# Point mutations in a minibinder against a Haladaptatus DUF7344 protein

The binder covered a mostly helical surface of a DUF7344 domain-containing protein from Haladaptatus, formed by stretches near both ends of the target chain. This surface presented leucines, valines, an isoleucine and a tryptophan, along with some polar and charged side chains.

Target sequence: MSRGTVGSVLASLPERRNRYVLYSLACHAETAPIELEVLVRDVAAWERNETTASVSDDAFETVLEDLSQTRLPTLSYRGLVEFDPLSGLVGRPSYSTLANVLLDWLARIELASRF

Starting minibinder, 84 residues: PPDWDRLFDERVRELIAELKEPEHREVAEFGVRMLREGEARGPERLAYLAQLIALLAPLQKDPEVKRRLEEKIRRTREEVRRLA

The two are predicted to dock like this:
Amino acid sequence: MSRGTVGSVLASLPERRNRYVLYSLACHAETAPIELEVLVRDVAAWERNETTASVSDDAFETVLEDLSQTRLPTLSYRGLVEFDPLSGLVGRPSYSTLANVLLDWLARIELASRF
Amino acid sequence: PPDWDRLFDERVRELIAELKEPEHREVAEFGVRMLREGEARGPERLAYLAQLIALLAPLQKDPEVKRRLEEKIRRTREEVRRLA
């Protein structure tokens, strides 16, 4: 049974930060699993319309706390990410073709004006 | 000037009418919602809709549906090119 079904993805998508987590994992799919720091910098940058190099320490720590303590554990329980808090690695489960197509397109339209 | 909002709405209705699988309709409806709530307007929004159709068309099992969606993509992109 695929863990990244369209239904499970759609249930998480109304919340903006969930979308950005999934976009980051999609963007880095060929190098997965990624370090939590990479994910945090993507999310913080996109929320602030900045480059990842411009993310302040305060922004980084705020997003890191939310992702590590609450959001990634919740998304992992729902089968949308693979989070290992001990190693700090975040993996991407296998998604259906339709879910992947949706996420790629959403990232393009939502992130088009960034940077 | 072109009525880009009316054209967008018409292409949305045509897309939804073609999609027989419930999951494909759910994806299309969510994508359209994001376009309506997002910042894109006019021809840019219509171009993003054409991209959404282009992503869904190869997934259709019925070759006639696939062909009609491909024609809709071409028509929509031509309208953007000519009218924008």
């Amino acid at each position: 049974m695929s863990r990244g079904t369209v239904g499970s993805v759609l249930a998480s998508l109304p919340e903006r930060r969930n979308r950005y987590v999934l976009y980051s994992l999609a963007c880095h799919a060929e190098t997965a699993p990624i370090e939590l720091e990479v994910l945090v910098r993507d999310v913080a940058a996109w929320e602030r319309n900045e480059t990842t190099a411009s993310v302040s320490d305060d922004a980084f720590e705020t997003v890191l706390e939310d992702l590590s303590q609450t959001r990634l554990p919740t998304l992992s329980y729902r089968g949308l990410v693979e989070f290992d808090p001990l190693s700090g690695l975040v993996g991407r489960p296998s998604y259906s073709t339709l879910a992947n197509v949706l996420l790629d397109w959403l990232a393009r339209i939502e992130l088009a004006s960034r940077f | 000037p072109p009525d880009w909002d009316r054209l967008f709405d018409e292409r949305v209705r045509e897309l939804i009418a073609e999609l027989k699988e419930p999951e494909h309709r759910e994806v299309a409806e969510f994508g359209v919602r994001m376009l309506r709530e997002g910042e894109a307007r006019g021809p840019e929004r219509l171009a993003y809709l054409a991209q959404l159709i282009a992503l869904l068309a190869p997934l259709q099992k019925d070759p006639e549906v696939k062909r009609r969606l491909e024609e809709k993509i071409r028509r929509t992109r031509e309208e953007v090119r000519r009218l924008a």

The binder met the target through its second and third helices. All structures and outcomes here were computed from models of the complex and its interface, and none was measured. Each variant added one mutation to the baseline, meaning the best design up to that point, and was compared with it.

## F30D

Phe30, on the binder's second helix, rested against the target's Leu10, Leu13 and Leu106 and was changed to aspartate. Put simply, F30D was predicted to make the binder stick far less tightly, and the starting design remained the baseline.

The variant could not be placed on the target with confidence. The phenyl ring had bridged leucines from both ends of the target chain, and a short, charged side chain probably could neither fill that space nor make up for the water it would have to shed there.

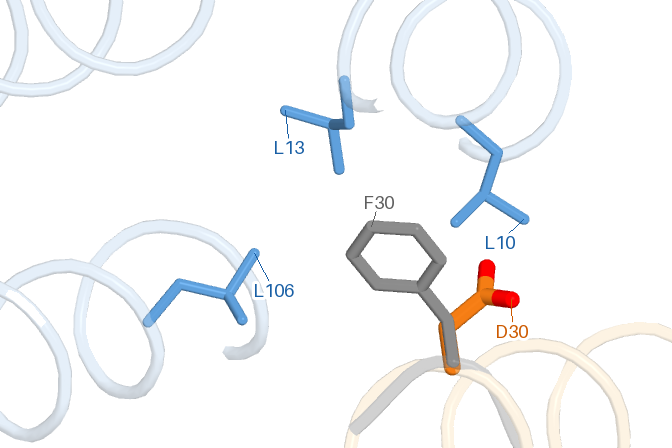
F30D laid onto the earlier design's pose, with the old side chain in gray, the new one in orange and the target's Leu10, Leu13 and Leu106 in blue. Each close-up shows one of several predicted models, with close polar atoms joined by dashes; some don't hold up in repeat predictions, and the text doesn't count them.

## V27K

Lysine replaced the binder's Val27, which sat one turn earlier on the same helix and touched the target's Leu98 and Leu102. The V27K variant was one to drop, with much worse predicted binding.

Again, no reliable bound arrangement emerged. Valine is compact and nonpolar, and the space beside the two leucines likely could not accommodate lysine's length and charge.

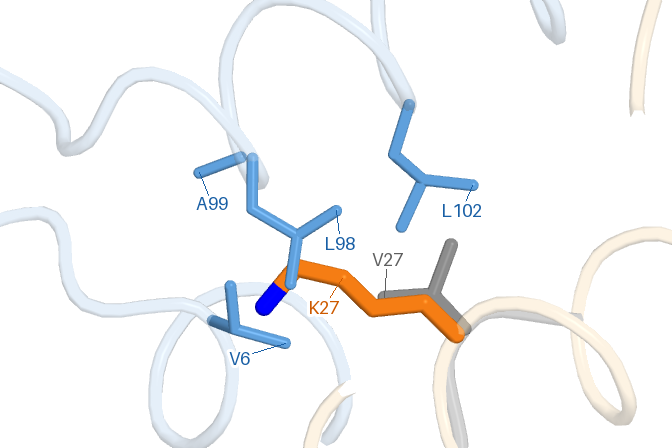
V27K overlaid on the earlier design's pose, with target residues Val6, Leu98, Ala99 and Leu102.

## E26A

Glu26, on the binder's second helix, only grazed the target's Leu10 and was shortened to alanine. The variant's computed affinity was seemingly higher than the baseline's, and E26A was carried forward.

Alanine made the same marginal contact, so the contacts did not explain the gain. Removing a charge beside a nonpolar patch may have helped, as may alanine's strong preference for helices.

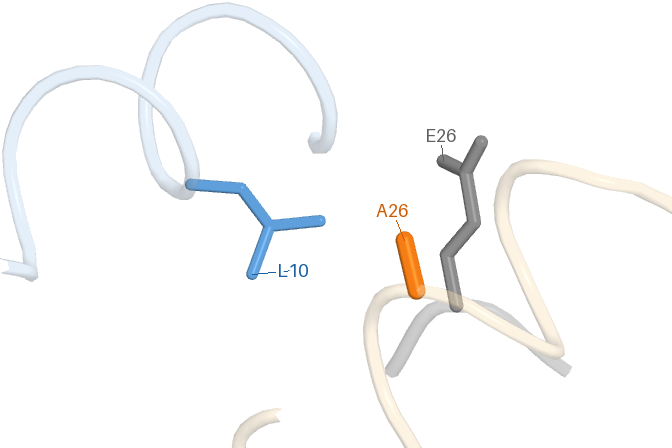
E26A beside the target's Leu10.

## M34L

Further along the second helix, the binder's Met34 lay against the target's Arg19 and Leu106 and was swapped for leucine. In short, M34L made the modelled binder hold on far less tightly, and it was not kept.

The prediction gave no trustworthy placement from which to read new contacts. Both residues are hydrophobic, which suggested a problem of shape: leucine is shorter and branched, and may have lacked the reach and flexibility of methionine.

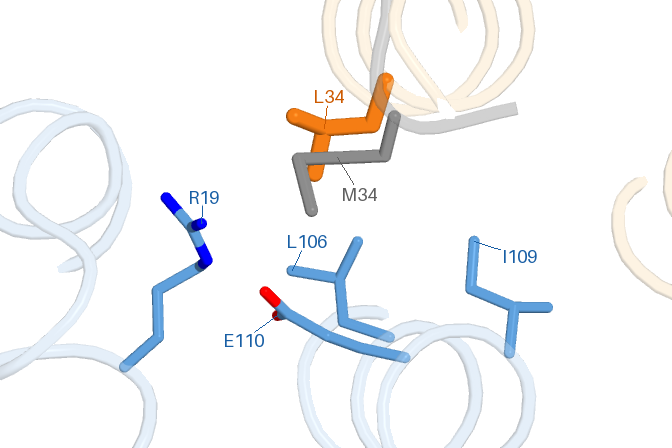
M34L with the target's Arg19, Leu106, Ile109 and Glu110.

## L59F

Leu59, on the binder's third helix, contacted the target's Leu98 and was enlarged to phenylalanine. The L59F variant was a keeper, predicted to bind better, and the baseline now carried both E26A and L59F.

The ring stayed on the target's Leu98 and also reached Thr97, probably covering more of that helix than leucine could. Elsewhere, the binder's Gln51 gained a hydrogen bond to the target's Arg108.

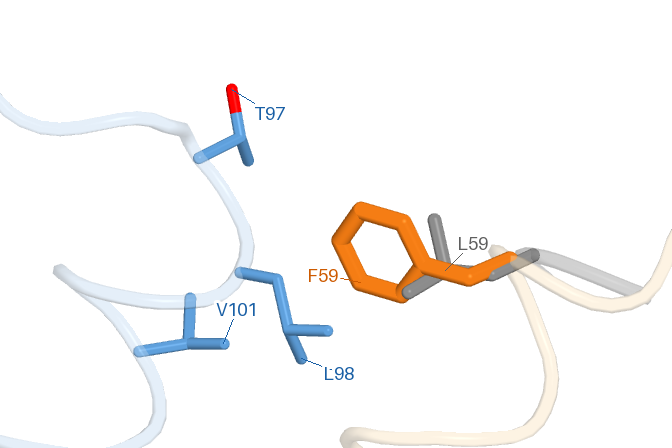
L59F with target residues Thr97, Leu98 and Val101.

## E23W

Tryptophan took the place of Glu23, a second-helix binder residue that leaned on the target's Val6. Predicted affinity appeared lower than the baseline's, so the mutation was left out.

The indole touched the target's Val6, Gly7 and Leu10, while the binder's Gln51 lost its hydrogen bond to the target's Arg108. Wider contact did not mean a better fit here, perhaps because the bulky ring disturbed the way the binder sat.

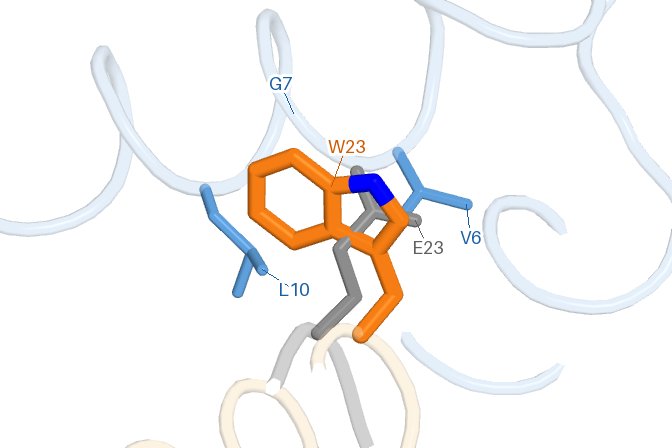
E23W near the target's Val6, Gly7 and Leu10.

## Q51E

Gln51, on the binder's third helix, lay against the target's Trp105 and hydrogen-bonded to both it and Arg108. It was changed to glutamate. Simply put, Q51E left the binder sticking about as before in the prediction, and the baseline stood.

Glutamate formed a salt bridge with the target's Arg108 but gave up the contacts with Trp105. The new charge pair and the lost interactions may have roughly cancelled.

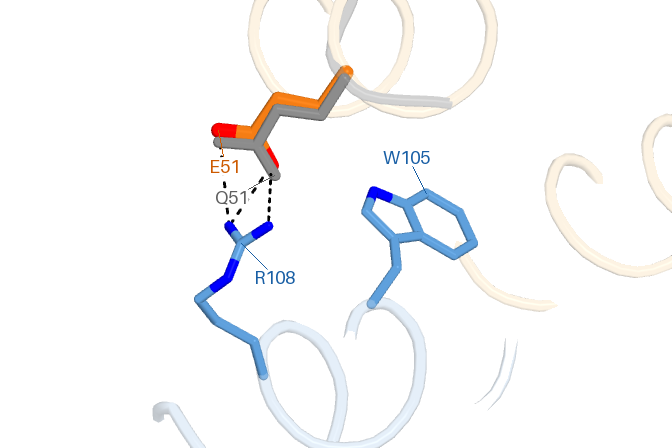
Q51E with the target's Trp105 and Arg108.

## L35I

The binder's Leu35, on the second helix, touched the target's Trp105 and Ile109 and was replaced by its isomer, isoleucine. The L35I variant brought no real gain or loss in predicted binding and was not adopted.

Isoleucine retained only the contact with the target's Trp105, and the bond from the binder's Gln51 to the target's Arg108 disappeared. Neither lost interaction seemed essential.

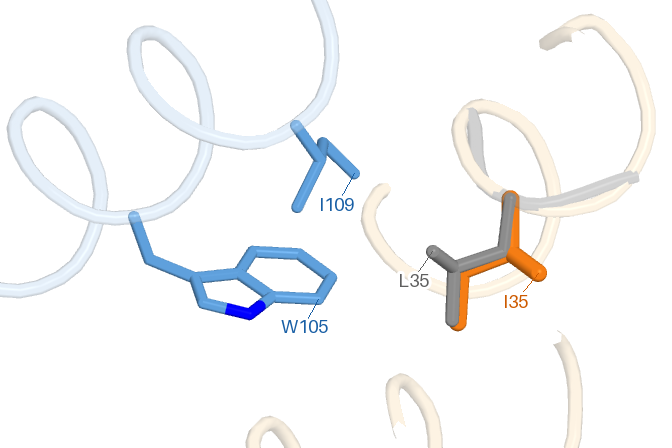
L35I alongside target residues Trp105 and Ile109.

## L52K

Leu52, on the binder's third helix, sat against the target's Trp105 and was mutated to lysine. Compared with the baseline, the variant's modelled affinity looked far lower, and leucine stayed.

Lysine still touched that tryptophan, so the likely cost was a charge held in nonpolar surroundings without a partner. The binder's Gln51 also lost its bond to the target's Arg108, but the same loss had been tolerated in L35I.

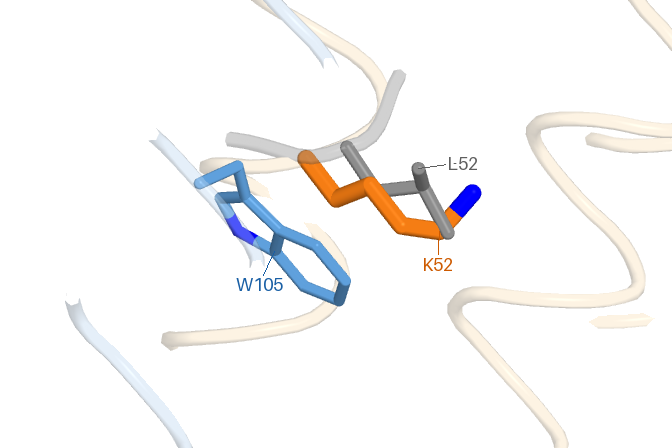
L52K next to the target's Trp105.

## L55K

One turn along the third helix, lysine replaced the binder's Leu55, which contacted the target's Val101 and Trp105. In plain terms, the binder was expected to stick about as tightly with L55K as without it, and the baseline did not change.

Lysine preserved both contacts and added a salt bridge to the target's Asp104, although the binder's Gln51 no longer bonded to the target's Arg108. Its methylene chain probably stood in for leucine while its charged tip found the partner that was missing in L52K.

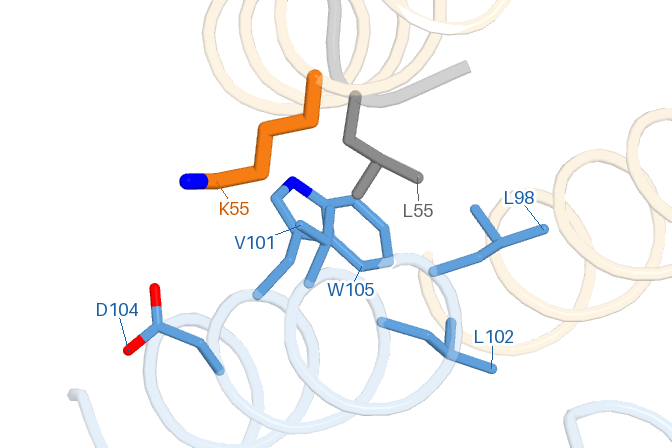
L55K with the target's Leu98, Val101, Leu102, Asp104 and Trp105.

## Q51D

The binder's Gln51, with its hydrogen bonds to the target's Trp105 and Arg108, was next changed to aspartate. The Q51D variant was a draw in computed binding, so glutamine remained.

Like glutamate, aspartate made a salt bridge with the target's Arg108 and let go of Trp105. Acids of either length apparently made the same even trade.

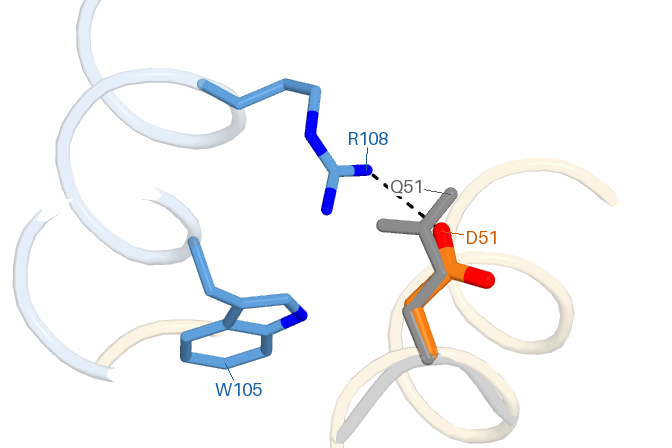
Q51D with target residues Trp105 and Arg108.

## R33M

Arg33, on the binder's second helix, brushed Pro14 in a target loop and was replaced with methionine. The variant's predicted affinity seemed about equal to the baseline's, and it was set aside.

Methionine made no consistent contact with the target. The position was probably too peripheral for a nonpolar side chain to find anything to cover.

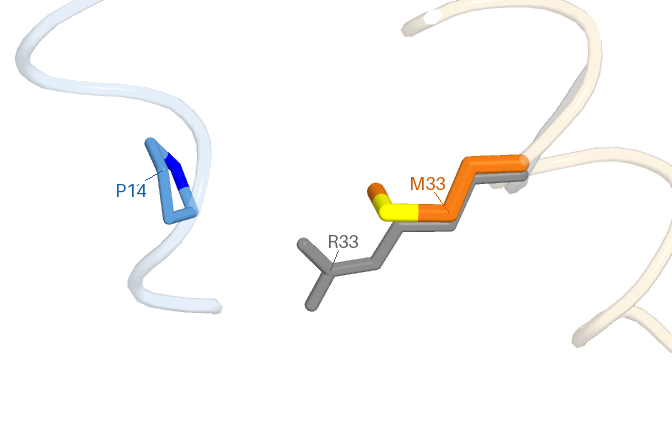
R33M and the target's Pro14.

## M34R

Arginine was substituted for the binder's Met34, which rested on the target's Arg19 and Leu106. Put simply, M34R left the binder's predicted grip much as it had been, and methionine was retained.

Arginine kept both contacts and also lay against the target's Glu110, forming a salt bridge with it. Its closeness to the like charge of the target's Arg19 may have offset that benefit. Together with M34L, this suggested that a long, flexible side chain mattered more here than hydrophobicity alone.

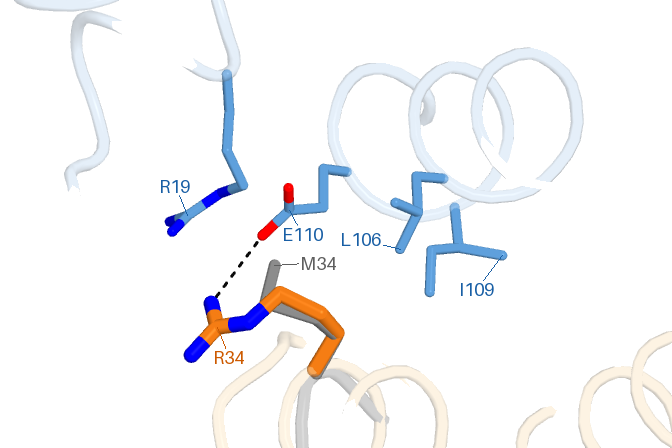
M34R among target residues Arg19, Leu106, Ile109 and Glu110.

## F59K

The binder's Phe59, which covered the target's Thr97 and Leu98 from the third helix, was changed to lysine. The F59K variant was dropped, as it was predicted to bind far worse.

Lysine touched only the target's Leu98, and a new hydrogen bond from the binder's Glu23 to the backbone of the target's Gly7 did not compensate. With phenylalanine also outranking leucine, the site appeared to favor a broad nonpolar side chain and to tolerate lysine's charge poorly.

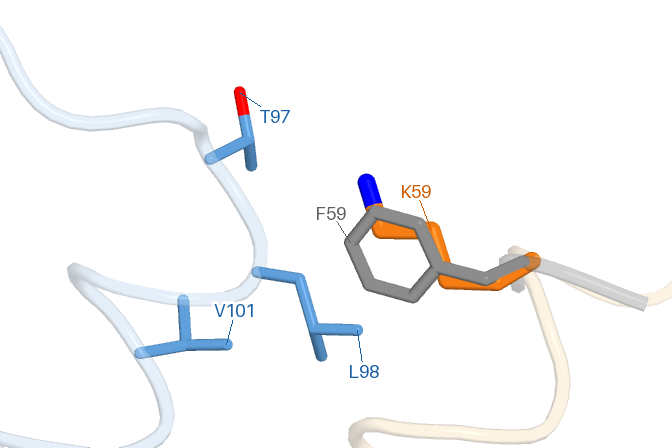
F59K with the target's Thr97, Leu98 and Val101.

## E23L

Leucine replaced the binder's Glu23, the second-helix residue in contact with the target's Val6. Modelled affinity was apparently about the same as the baseline's, and the mutation was not carried forward.

Leucine touched the same valine, and the bond between the binder's Gln51 and the target's Arg108 was lost. Glutamate's charge therefore seemed dispensable, which made bulk the more plausible cause of the E23W result.

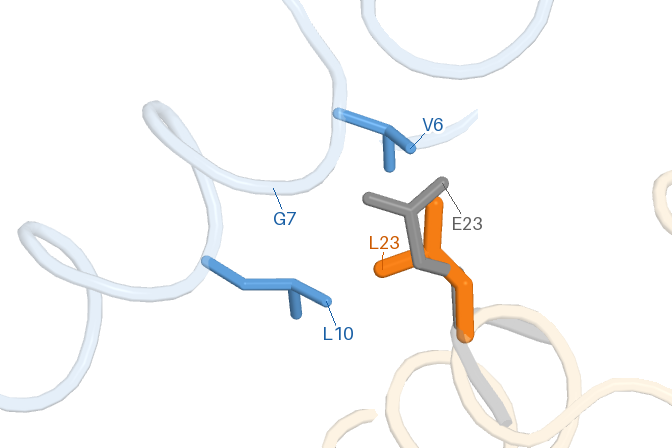
E23L near target residues Val6, Gly7 and Leu10.

## E39D

Glu39, in a binder loop, made only glancing contact with the target's Ser113 and was shortened to aspartate. The E39D variant showed neither gain nor loss to speak of in predicted binding, leaving the baseline in place.

Aspartate skimmed the same serine. Side-chain length probably mattered little at so slight a contact.

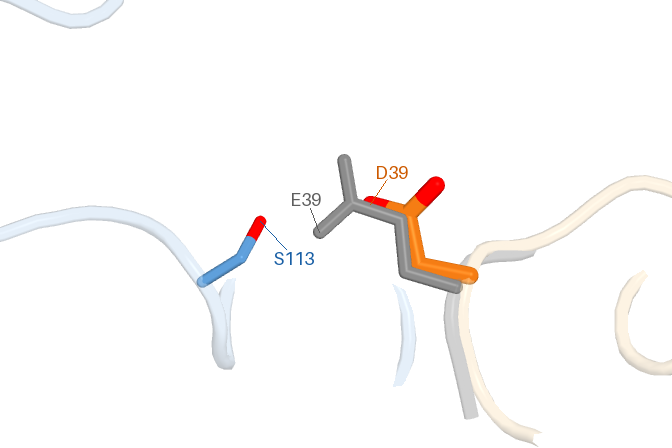
E39D beside the target's Ser113.

## E39H

The same binder loop residue, Glu39, just within reach of the target's Ser113, was changed to histidine. The variant's computed affinity seemed level with the baseline's, and glutamate was kept.

Histidine also scarcely touched the serine, and the binder's Gln51 lost its bond to the target's Arg108. As neither length nor charge made a clear difference, this position likely contributed little to the interface.

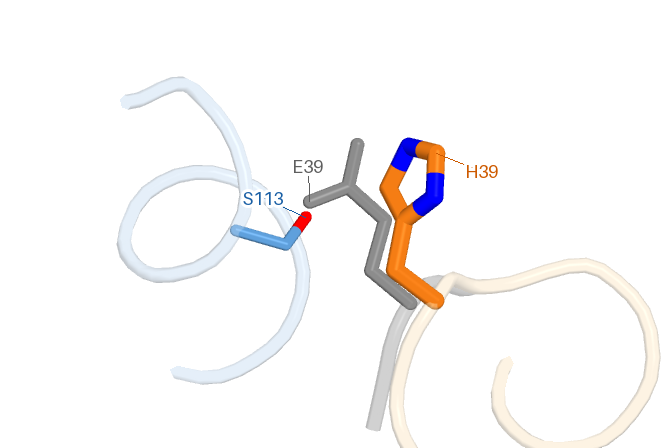
E39H with target residue Ser113.

## The resulting design

The best design overall carried E26A and L59F. It ranked far above the starting design, and its interface was predicted with confidence.

Final sequence: PPDWDRLFDERVRELIAELKEPEHRAVAEFGVRMLREGEARGPERLAYLAQLIALLAPFQKDPEVKRRLEEKIRRTREEVRRLA

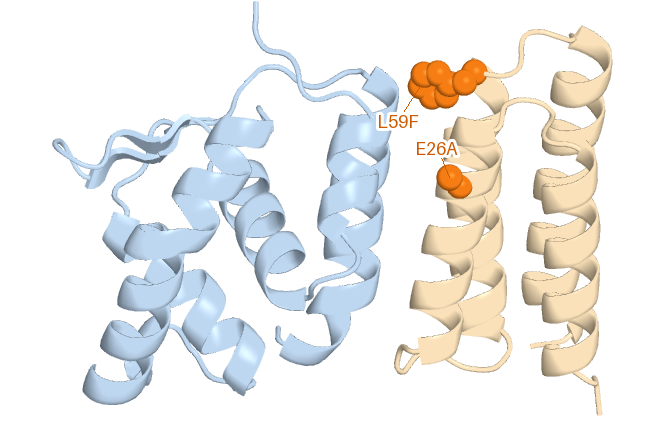
The whole final complex, with the target in pale blue, the binder in pale orange and the side chains changed by E26A and L59F as orange spheres.

## What the predictions favored against this target

The predictions favored nonpolar binder side chains over the target's hydrophobic helical surface. On the second helix, that meant the ring of Phe30 against the target's Leu10, Leu13 and Leu106, and the binder's compact Val27 against the target's Leu98 and Leu102. On the third helix, it meant Leu52 on the target's Trp105 and a phenylalanine at binder position 59 over the target's Thr97 and Leu98. Binder position 34 appeared to need a long, flexible chain, either methionine or arginine, and position 26 did better with alanine than with glutamate.

Other binder positions were more forgiving. Position 35 accepted isoleucine, and the mutations tried at 33 and 39 changed little. New charges at 34, 51 and 55 were tolerated, without a gain, where they paired with the target's Glu110, Arg108 and Asp104, respectively. The changes to avoid in the binder were charged side chains at 27, 30, 52 and 59, leucine at 34, and a bulky tryptophan at 23.